The starting design is a 75-residue minibinder aimed at an adenylate cyclase from Ignavibacteria.

Target sequence: MSNKIKNSSSKRLEIERKFLVKNNAWRKGAKGVIYQQGYLSTDSSRTVRVRLEGKFGKLTIKGKKIGIAGDEFEYDIPLNDTKYLLKKICKQPIISKKRYKVPHGGLVWEVDVFEGENKGLVIAEVELKNAEQKFKMPAWLGKEVTRDRRFRNANLVANPFSKWKDKLTR

Starting binder: MKRKLTDEEKKKLAEILGDDLMLLVKLPKNANLSPEEAEKAIINLVIMRTVARNEGIKSEEDLLKLFKEIEKASQ

The predicted pose of the binder on its target:
Amino acid sequence: MSNKIKNSSSKRLEIERKFLVKNNAWRKGAKGVIYQQGYLSTDSSRTVRVRLEGKFGKLTIKGKKIGIAGDEFEYDIPLNDTKYLLKKICKQPIISKKRYKVPHGGLVWEVDVFEGENKGLVIAEVELKNAEQKFKMPAWLGKEVTRDRRFRNANLVANPFSKWKDKLTR
Amino acid sequence: MKRKLTDEEKKKLAEILGDDLMLLVKLPKNANLSPEEAEKAIINLVIMRTVARNEGIKSEEDLLKLFKEIEKASQ
Repeated sequence: MSNKIKNSSSKRLEIERKFLVKNNAWRKGAKGVIYQQGYLSTDSSRTVRVRLEGKFGKLTIKGKKIGIAGDEFEYDIPLNDTKYLLKKICKQPIISKKRYKVPHGGLVWEVDVFEGENKGLVIAEVELKNAEQKFKMPAWLGKEVTRDRRFRNANLVANPFSKWKDKLTR
Repeated sequence: MKRKLTDEEKKKLAEILGDDLMLLVKLPKNANLSPEEAEKAIINLVIMRTVARNEGIKSEEDLLKLFKEIEKASQ
């Protein structure tokens, strides 16, 4: 859920920063939602994602980023279509994660705890109104990875965390 | 709530879809697509059906009209 924006479905620009998480202080009281997401296209200039968010389906089209901003078109799609696309059409494997929405400093952080081939990966994301927006840093944030392509969800399809986690940390 | 794409949004979407828009025009008549072309056509069909649903378009004829409007925006 975007930060106090009245209608996230009317938004066509995504501006986002990503961080590793250094401890689990964010977890207190948070309830996660299971996400299953697959990609029709993983190209950075045209990312096409199908995602099951609990009982809701989404289709997202992302253009190439300029800096930390990129065009984004996101639509609700029927649940049956979502399940069919994930099973039959999307590139395999499907990425599975649990997403927690964590309020902090007037923003809502999205903390993703990955499963399967990406187990051990925890990424915190925050959407901003503009690239220069300042925000209070939660104490539980680690290194910023916004521009590190290894952490792009689309890149985790072909190169999951299990293949490179030993090069990052143990 | 469904809403229509603006002309600027049509241009941005057309840029993202690129030359792959032409595969949608050819899909009904051209069964001889390469595997790569077929994959791109399927992706674009999924996108265009989703956009059309969001705009309340229910007929194949009106879907083709929307598709042509987006294609024109890329010119």

The binder's first helix lies against target Phe73 and forms salt bridges with target Arg12 and Asp71, while its second helix pairs Asp20 with target Arg46. Its third helix covers a hydrophobic stretch of the target's strands, including Leu40, Val48, Leu59, Ile61 and Tyr75.

All structures and changes in binding here come from computation, not experiment. Each trial mutates the reference, the best design so far.

## Trial 1

Binder Ile43, in the third helix, rests on target Leu40. What does Ile43Val do to complex formation?

Prediction: Essentially nothing, so the reference stays. Valine still reaches target Leu40, although binder Val46 loses target Leu59. A slightly smaller hydrophobic side chain seems sufficient.

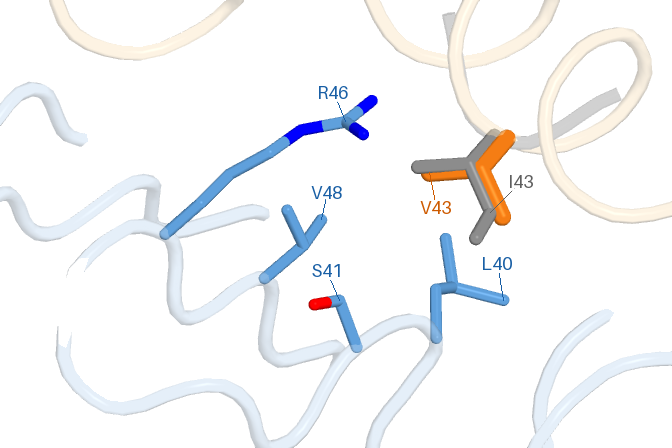
Ile43Val near target Leu40 and Val48, with the old side chain gray, the new one orange and target residues blue. The close-ups each come from a single predicted structure, whose polar contacts are dashed; a bond that most other predictions lack is treated as absent in the text.

## Trial 2

Binder Asp20, Glu39 and Arg53 form salt bridges with target Arg46, Lys91 and Asp81, respectively; Arg53 also touches target Pro78. Is Asp20Glu + Glu39Pro + Arg53Met favourable for binding?

Prediction: No, unfavourable, and the mutations are dropped. No reliable binding arrangement emerges. Removing two paired charges or putting proline in a helix could be responsible, but the effects cannot be separated.

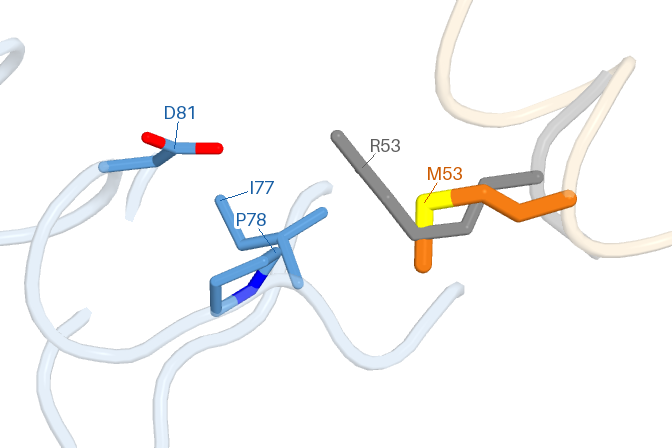
Arg53Met beside target Ile77, Pro78 and Asp81.

## Trial 3

Binder Val46, in the third helix, contacts target Leu40, Leu59 and Leu85. Does Val46Ile favour or disfavour complex formation?

Prediction: Favoured, and this becomes the reference. Ile46 keeps only target Leu40 in this model, while binder Asp20 loses its salt bridge and binder Thr50 loses target Ile77. An extra carbon might suit these leucine surroundings, but the contacts do not explain the gain.

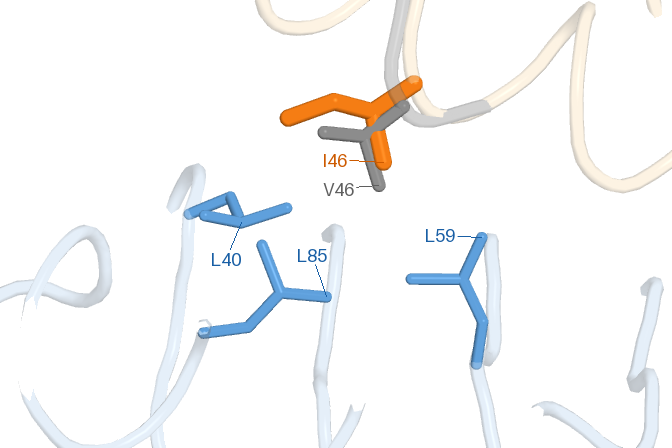
Val46Ile with target Leu40, Leu59 and Leu85.

## Trial 4

Binder Asn44, in the third helix, hydrogen-bonds to target Arg46. How does Asn44Phe affect complex formation?

Prediction: It is strongly favoured, and Phe44 is carried forward. The ring makes no lasting target contact, and binder Ile43 loses a contact with target Val48. However, target Arg46 gains a backbone hydrogen bond from binder Leu17, a restored salt bridge with binder Asp20 and packing from binder Leu21. Phenylalanine may act indirectly, settling these residues around the arginine.

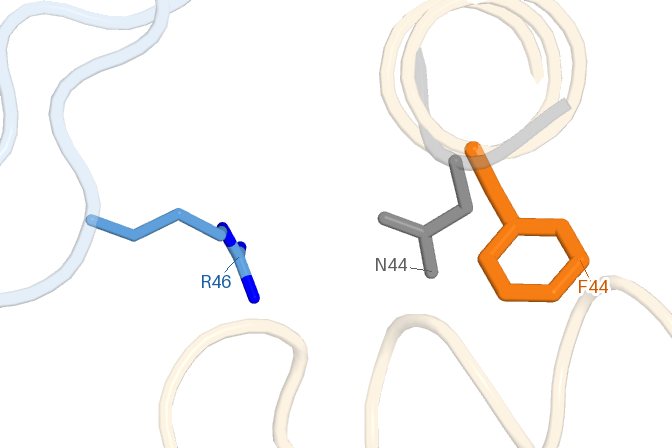
Asn44Phe near target Arg46.

## Trial 5

Binder Arg3, in a loop near target Arg12, hydrogen-bonds to the backbone of target Ser9. In the binder's first helix, Leu13 touches target Ile61 and Phe73, and Ile16 touches target Arg46, Lys62, Gly63 and Phe73. Would Arg3Gln + Leu13Gln + Ile16Gly help binding?

Prediction: No, it is very unfavourable, and the reference stands. The binder sits differently, with Gln13 grazing target Pro78 and the other two making no persistent contact. Losing hydrophobic packing is a plausible cause, though no single mutation can be blamed.

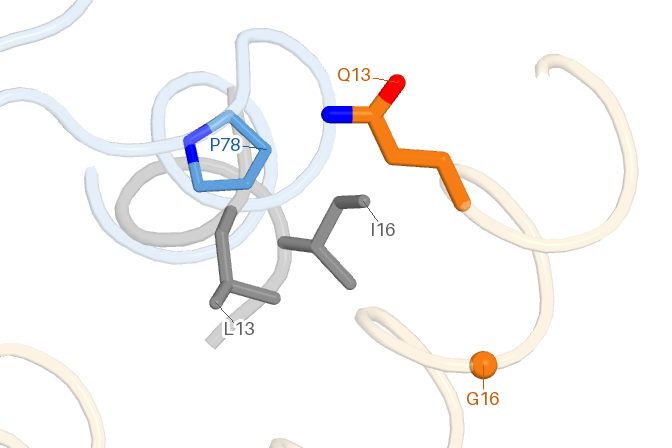
Ile16Gly and Leu13Gln with target Pro78, the two binders superimposed.

## Trial 6

Binder Leu13 lies against target Ile61 and Phe73. Is complex formation favoured or disfavoured by Leu13Asp alone?

Prediction: Strongly disfavoured, so leucine stays. The binder adopts another pose, with Asp13 out of steady contact. As glutamine also hints, this greasy patch probably needs a nonpolar partner; burying a carboxylate there would be costly.

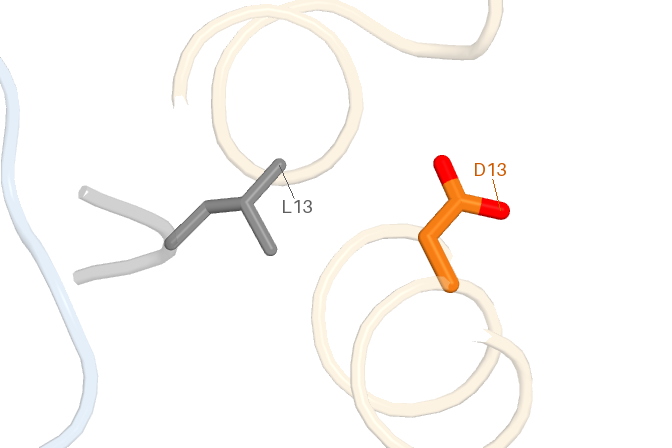
Leu13Asp with the two binders superimposed and no target residue near enough to draw.

## Trial 7

Binder Glu9, in the first helix, lies against target Arg12 and Phe73 and forms a salt bridge with the arginine. What follows for complex formation from Glu9Asp?

Prediction: It is about unchanged, and Glu9 is retained. Aspartate preserves all these contacts, suggesting that a shorter acid can do the same job.

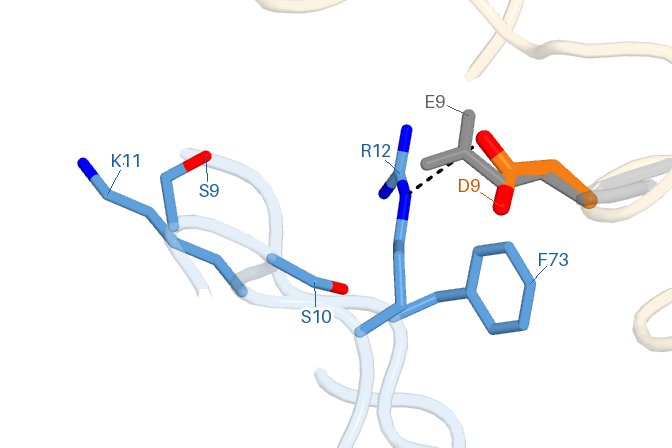
Glu9Asp beside target Arg12 and Phe73.

## Trial 8

Binder Leu17, in the first helix, makes a backbone hydrogen bond to target Arg46. Is Leu17Asp a favourable change?

Prediction: No, it is highly unfavourable and is discarded. The pose changes, and Asp17 holds no target contact. Aspartate offers the same backbone groups, so the leucine side chain may be needed to position this helix within the binder.

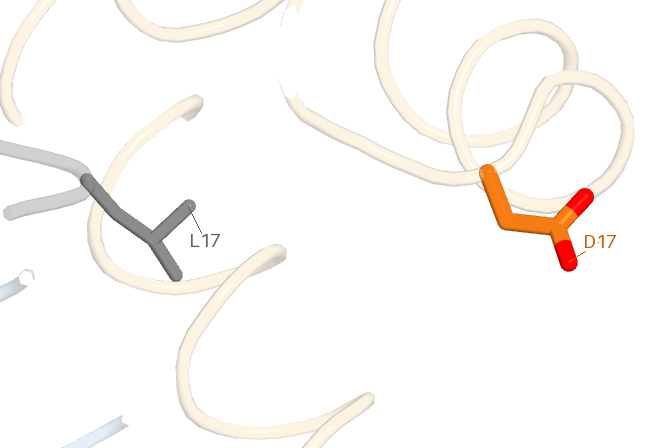
Leu17Asp with the two binders overlaid and no target residue within drawing range.

## Trial 9

Binder Ile16 nestles against target Arg46, Lys62, Gly63 and Phe73. Does Ile16Lys favour or disfavour the complex?

Prediction: Strongly disfavoured, so isoleucine stays. The binder finds no dependable placement. Lysine probably cannot reproduce isoleucine's compact hydrophobic fit, and it brings positive charge to an already basic site.

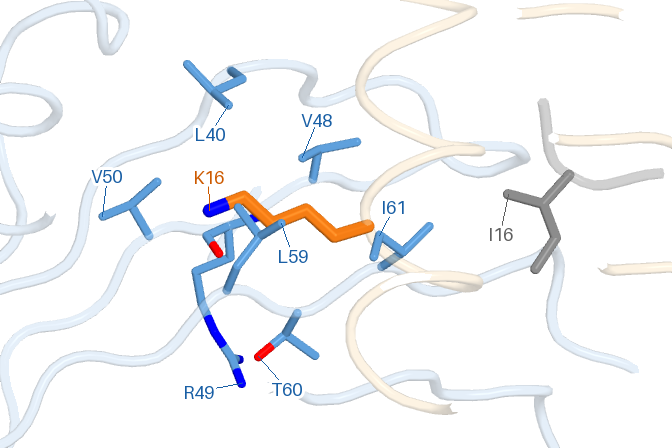
Ile16Lys, overlaid on the reference pose, near target Val48, Leu59 and Ile61.

## Trial 10

Binder Asn30 sits in a loop without steady target contact. In the binder's third helix, Ile43 touches target Leu40, and Ile47 touches target Val48 and Ile61. How does complex formation respond to Asn30Gly + Ile43Thr + Ile47Ala?

Prediction: It is strongly disfavoured, and none is kept. Gly30 remains uninvolved. Thr43 touches target Leu40 and Val48 and hydrogen-bonds to the former's backbone, while Ala47 retains only target Ile61. Binder Leu17 and Leu21 lose target Arg46, and binder Thr50 loses target Ile77. Reduced hydrophobic bulk may outweigh the new hydrogen bond, though individual effects are unresolved.

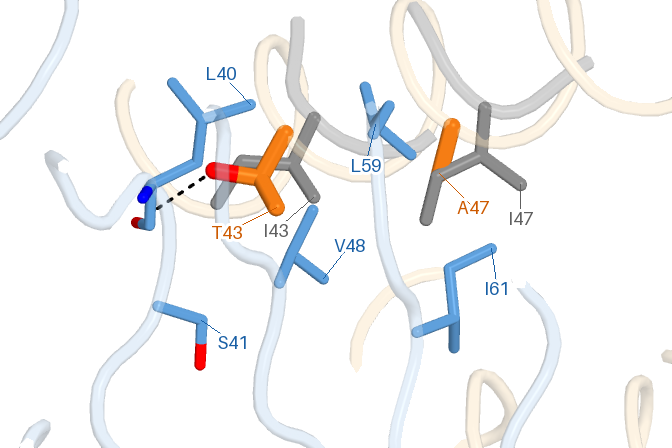
Ile43Thr and Ile47Ala against target Leu40, Val48 and Ile61.

## Trial 11

Binder Lys12, in the first helix, pairs with target Asp71 and touches target Phe73. Binder Ile16 fills its site by target Arg46 and Phe73, while binder Glu61, in the fourth helix, has no regular partner on the target. Would binding benefit from Lys12Glu + Ile16Ala + Glu61Lys?

Prediction: No, it suffers greatly, and the reference holds. No convincing complex is modelled. Glu12 could repel target Asp71 and Ala16 could leave a gap, but neither is tested alone.

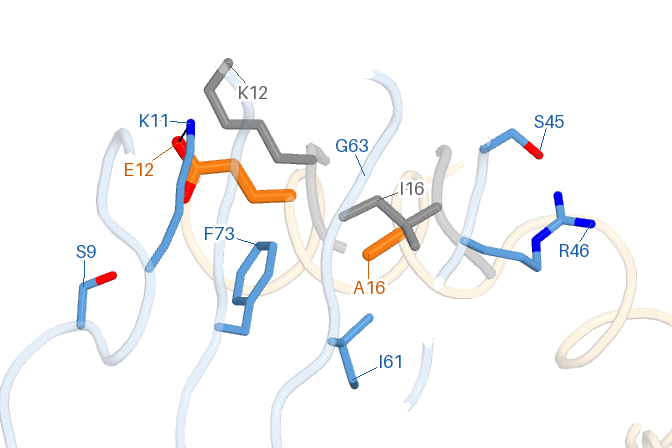
Ile16Ala and Lys12Glu near target Arg46, Ile61 and Phe73.

## Trial 12

Binder Glu9 pairs with target Arg12 and leans on target Phe73. Is complex formation favoured or disfavoured by Glu9Leu?

Prediction: Strongly disfavoured, so glutamate stays. The binder shifts, leaving Leu9 without a stable contact. Binder Glu15, Ile16 and Ile43 gain target Phe73, Ile61 and Val48, respectively, but binder Leu5 loses target Phe73 and binder Lys12 loses its salt bridge. Since aspartate is tolerated, negative charge at position 9 probably anchors this helix.

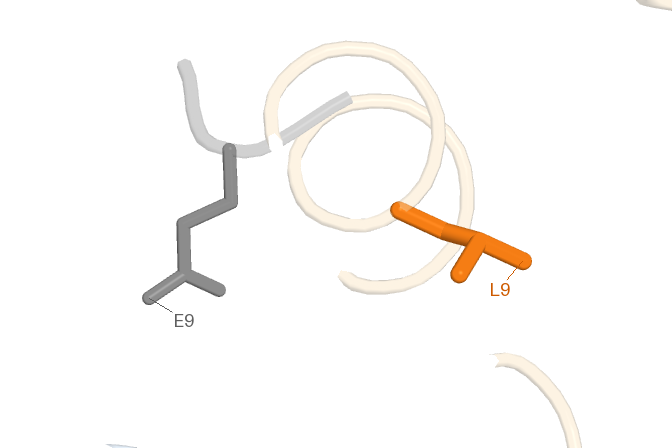
Glu9Leu with the two binders superimposed and no target residue close enough to show.

## Trial 13

Binder Asp7 and Glu15, in the first helix, and Leu27, in a loop, make no sustained target contact. What is the effect of Asp7Gln + Glu15Lys + Leu27Met on complex formation?

Prediction: It is favoured, and all three enter the reference. None gains a steady contact, and binder Arg53 loses its salt bridge with target Asp81. The contacts leave the improvement unexplained, and no one mutation can take the credit.

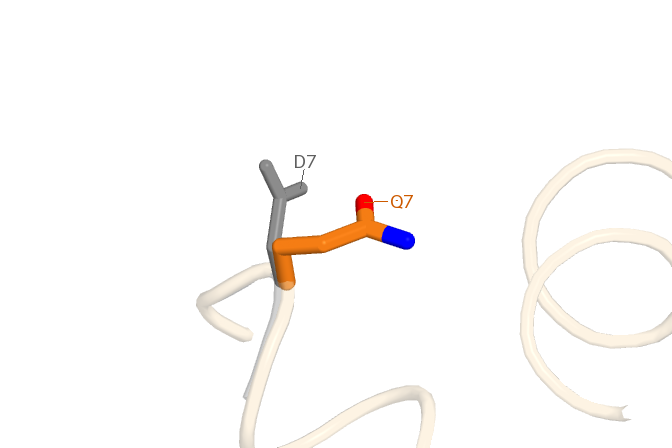
Asp7Gln, with no target residue near enough to draw.

## Trial 14

Binder Leu24, in the second helix, has no lasting target contact. Binder Ile47 meets target Val48 and Ile61, and binder Arg53 meets target Pro78. Is Leu24Ala + Ile47Ala + Arg53Met favourable?

Prediction: No, very unfavourable, and the reference is unchanged. No trustworthy pose results. Ile47Ala and Arg53Met each recur from a disfavoured combination, but neither is isolated, and shrinking Leu24 might also loosen the binder's fold.

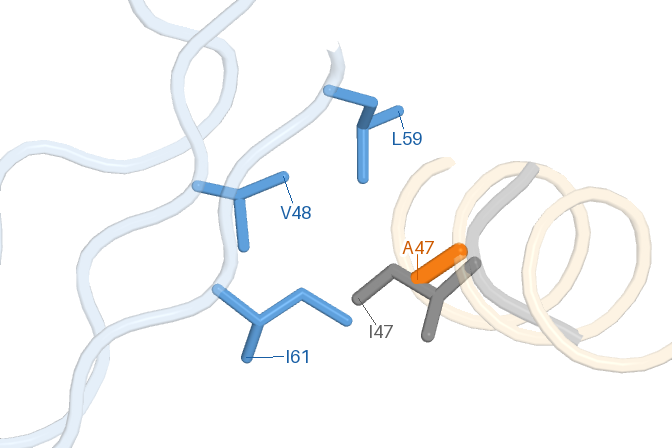
Ile47Ala facing target Val48, Leu59 and Ile61.

## Trial 15

Binder Arg3 lies near the like-charged target Arg12. Binder Ile16 contacts target Arg46, Ile61, Lys62, Gly63 and Phe73, and binder Asn54, in the third helix, rests on target Tyr75. Does Arg3Gln + Ile16Tyr + Asn54Ile favour or disfavour the complex?

Prediction: Strongly disfavoured, and the set is dropped. The binder's placement becomes uncertain. Tyrosine may fit poorly into isoleucine's snug site, although the other mutations could contribute.

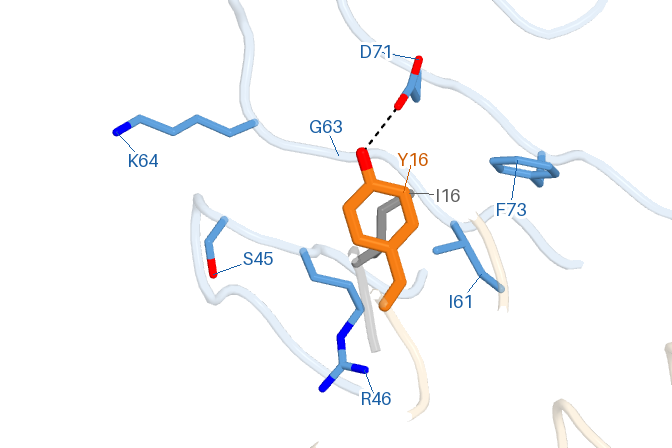
Ile16Tyr among target Arg46, Ile61, Gly63 and Phe73.

## What the target wants

The best design comes from trial 13 and carries Asp7Gln + Glu15Lys + Leu27Met + Asn44Phe + Val46Ile. It is predicted to bind far better than the start, through a confidently modelled interface.

Final binder: MKRKLTQEEKKKLAKILGDDLMLLVKMPKNANLSPEEAEKAIIFLIIMRTVARNEGIKSEEDLLKLFKEIEKASQ

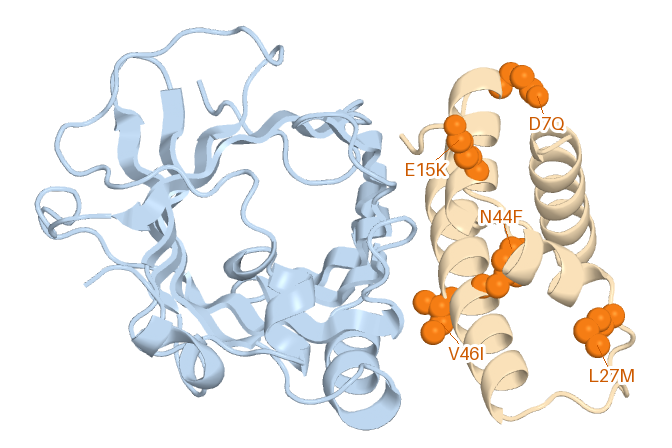
The final complex, with the target pale blue, the binder pale orange and side chains that differ from the start as orange spheres.

On the binder's first helix, the predictions favour hydrophobic Leu13 and Ile16 against target Phe73, and an acid of either length at position 9 facing target Arg12. Binder Lys12 adds a salt bridge to target Asp71. Binder Leu17, Asp20 and Leu21 gather around target Arg46, apparently helped by phenylalanine at binder position 44.

On the third helix, they favour aliphatic side chains: isoleucine or valine at 43, Ile46, which touches target Leu40, Leu59 and Leu85 in the final model, and probably Ile47 over target Val48 and Ile61. Binder Thr50, Val51 and Asn54 cover target Tyr75, and binder Glu39 pairs with target Lys91, though none is tested alone.

The predictions argue most clearly against aspartate at binder position 13 or 17, lysine at 16 and leucine at 9. Shrinking Ile16 or Ile47, enlarging Ile16 and reversing the charge of Lys12 also look risky, on evidence from combined mutations only.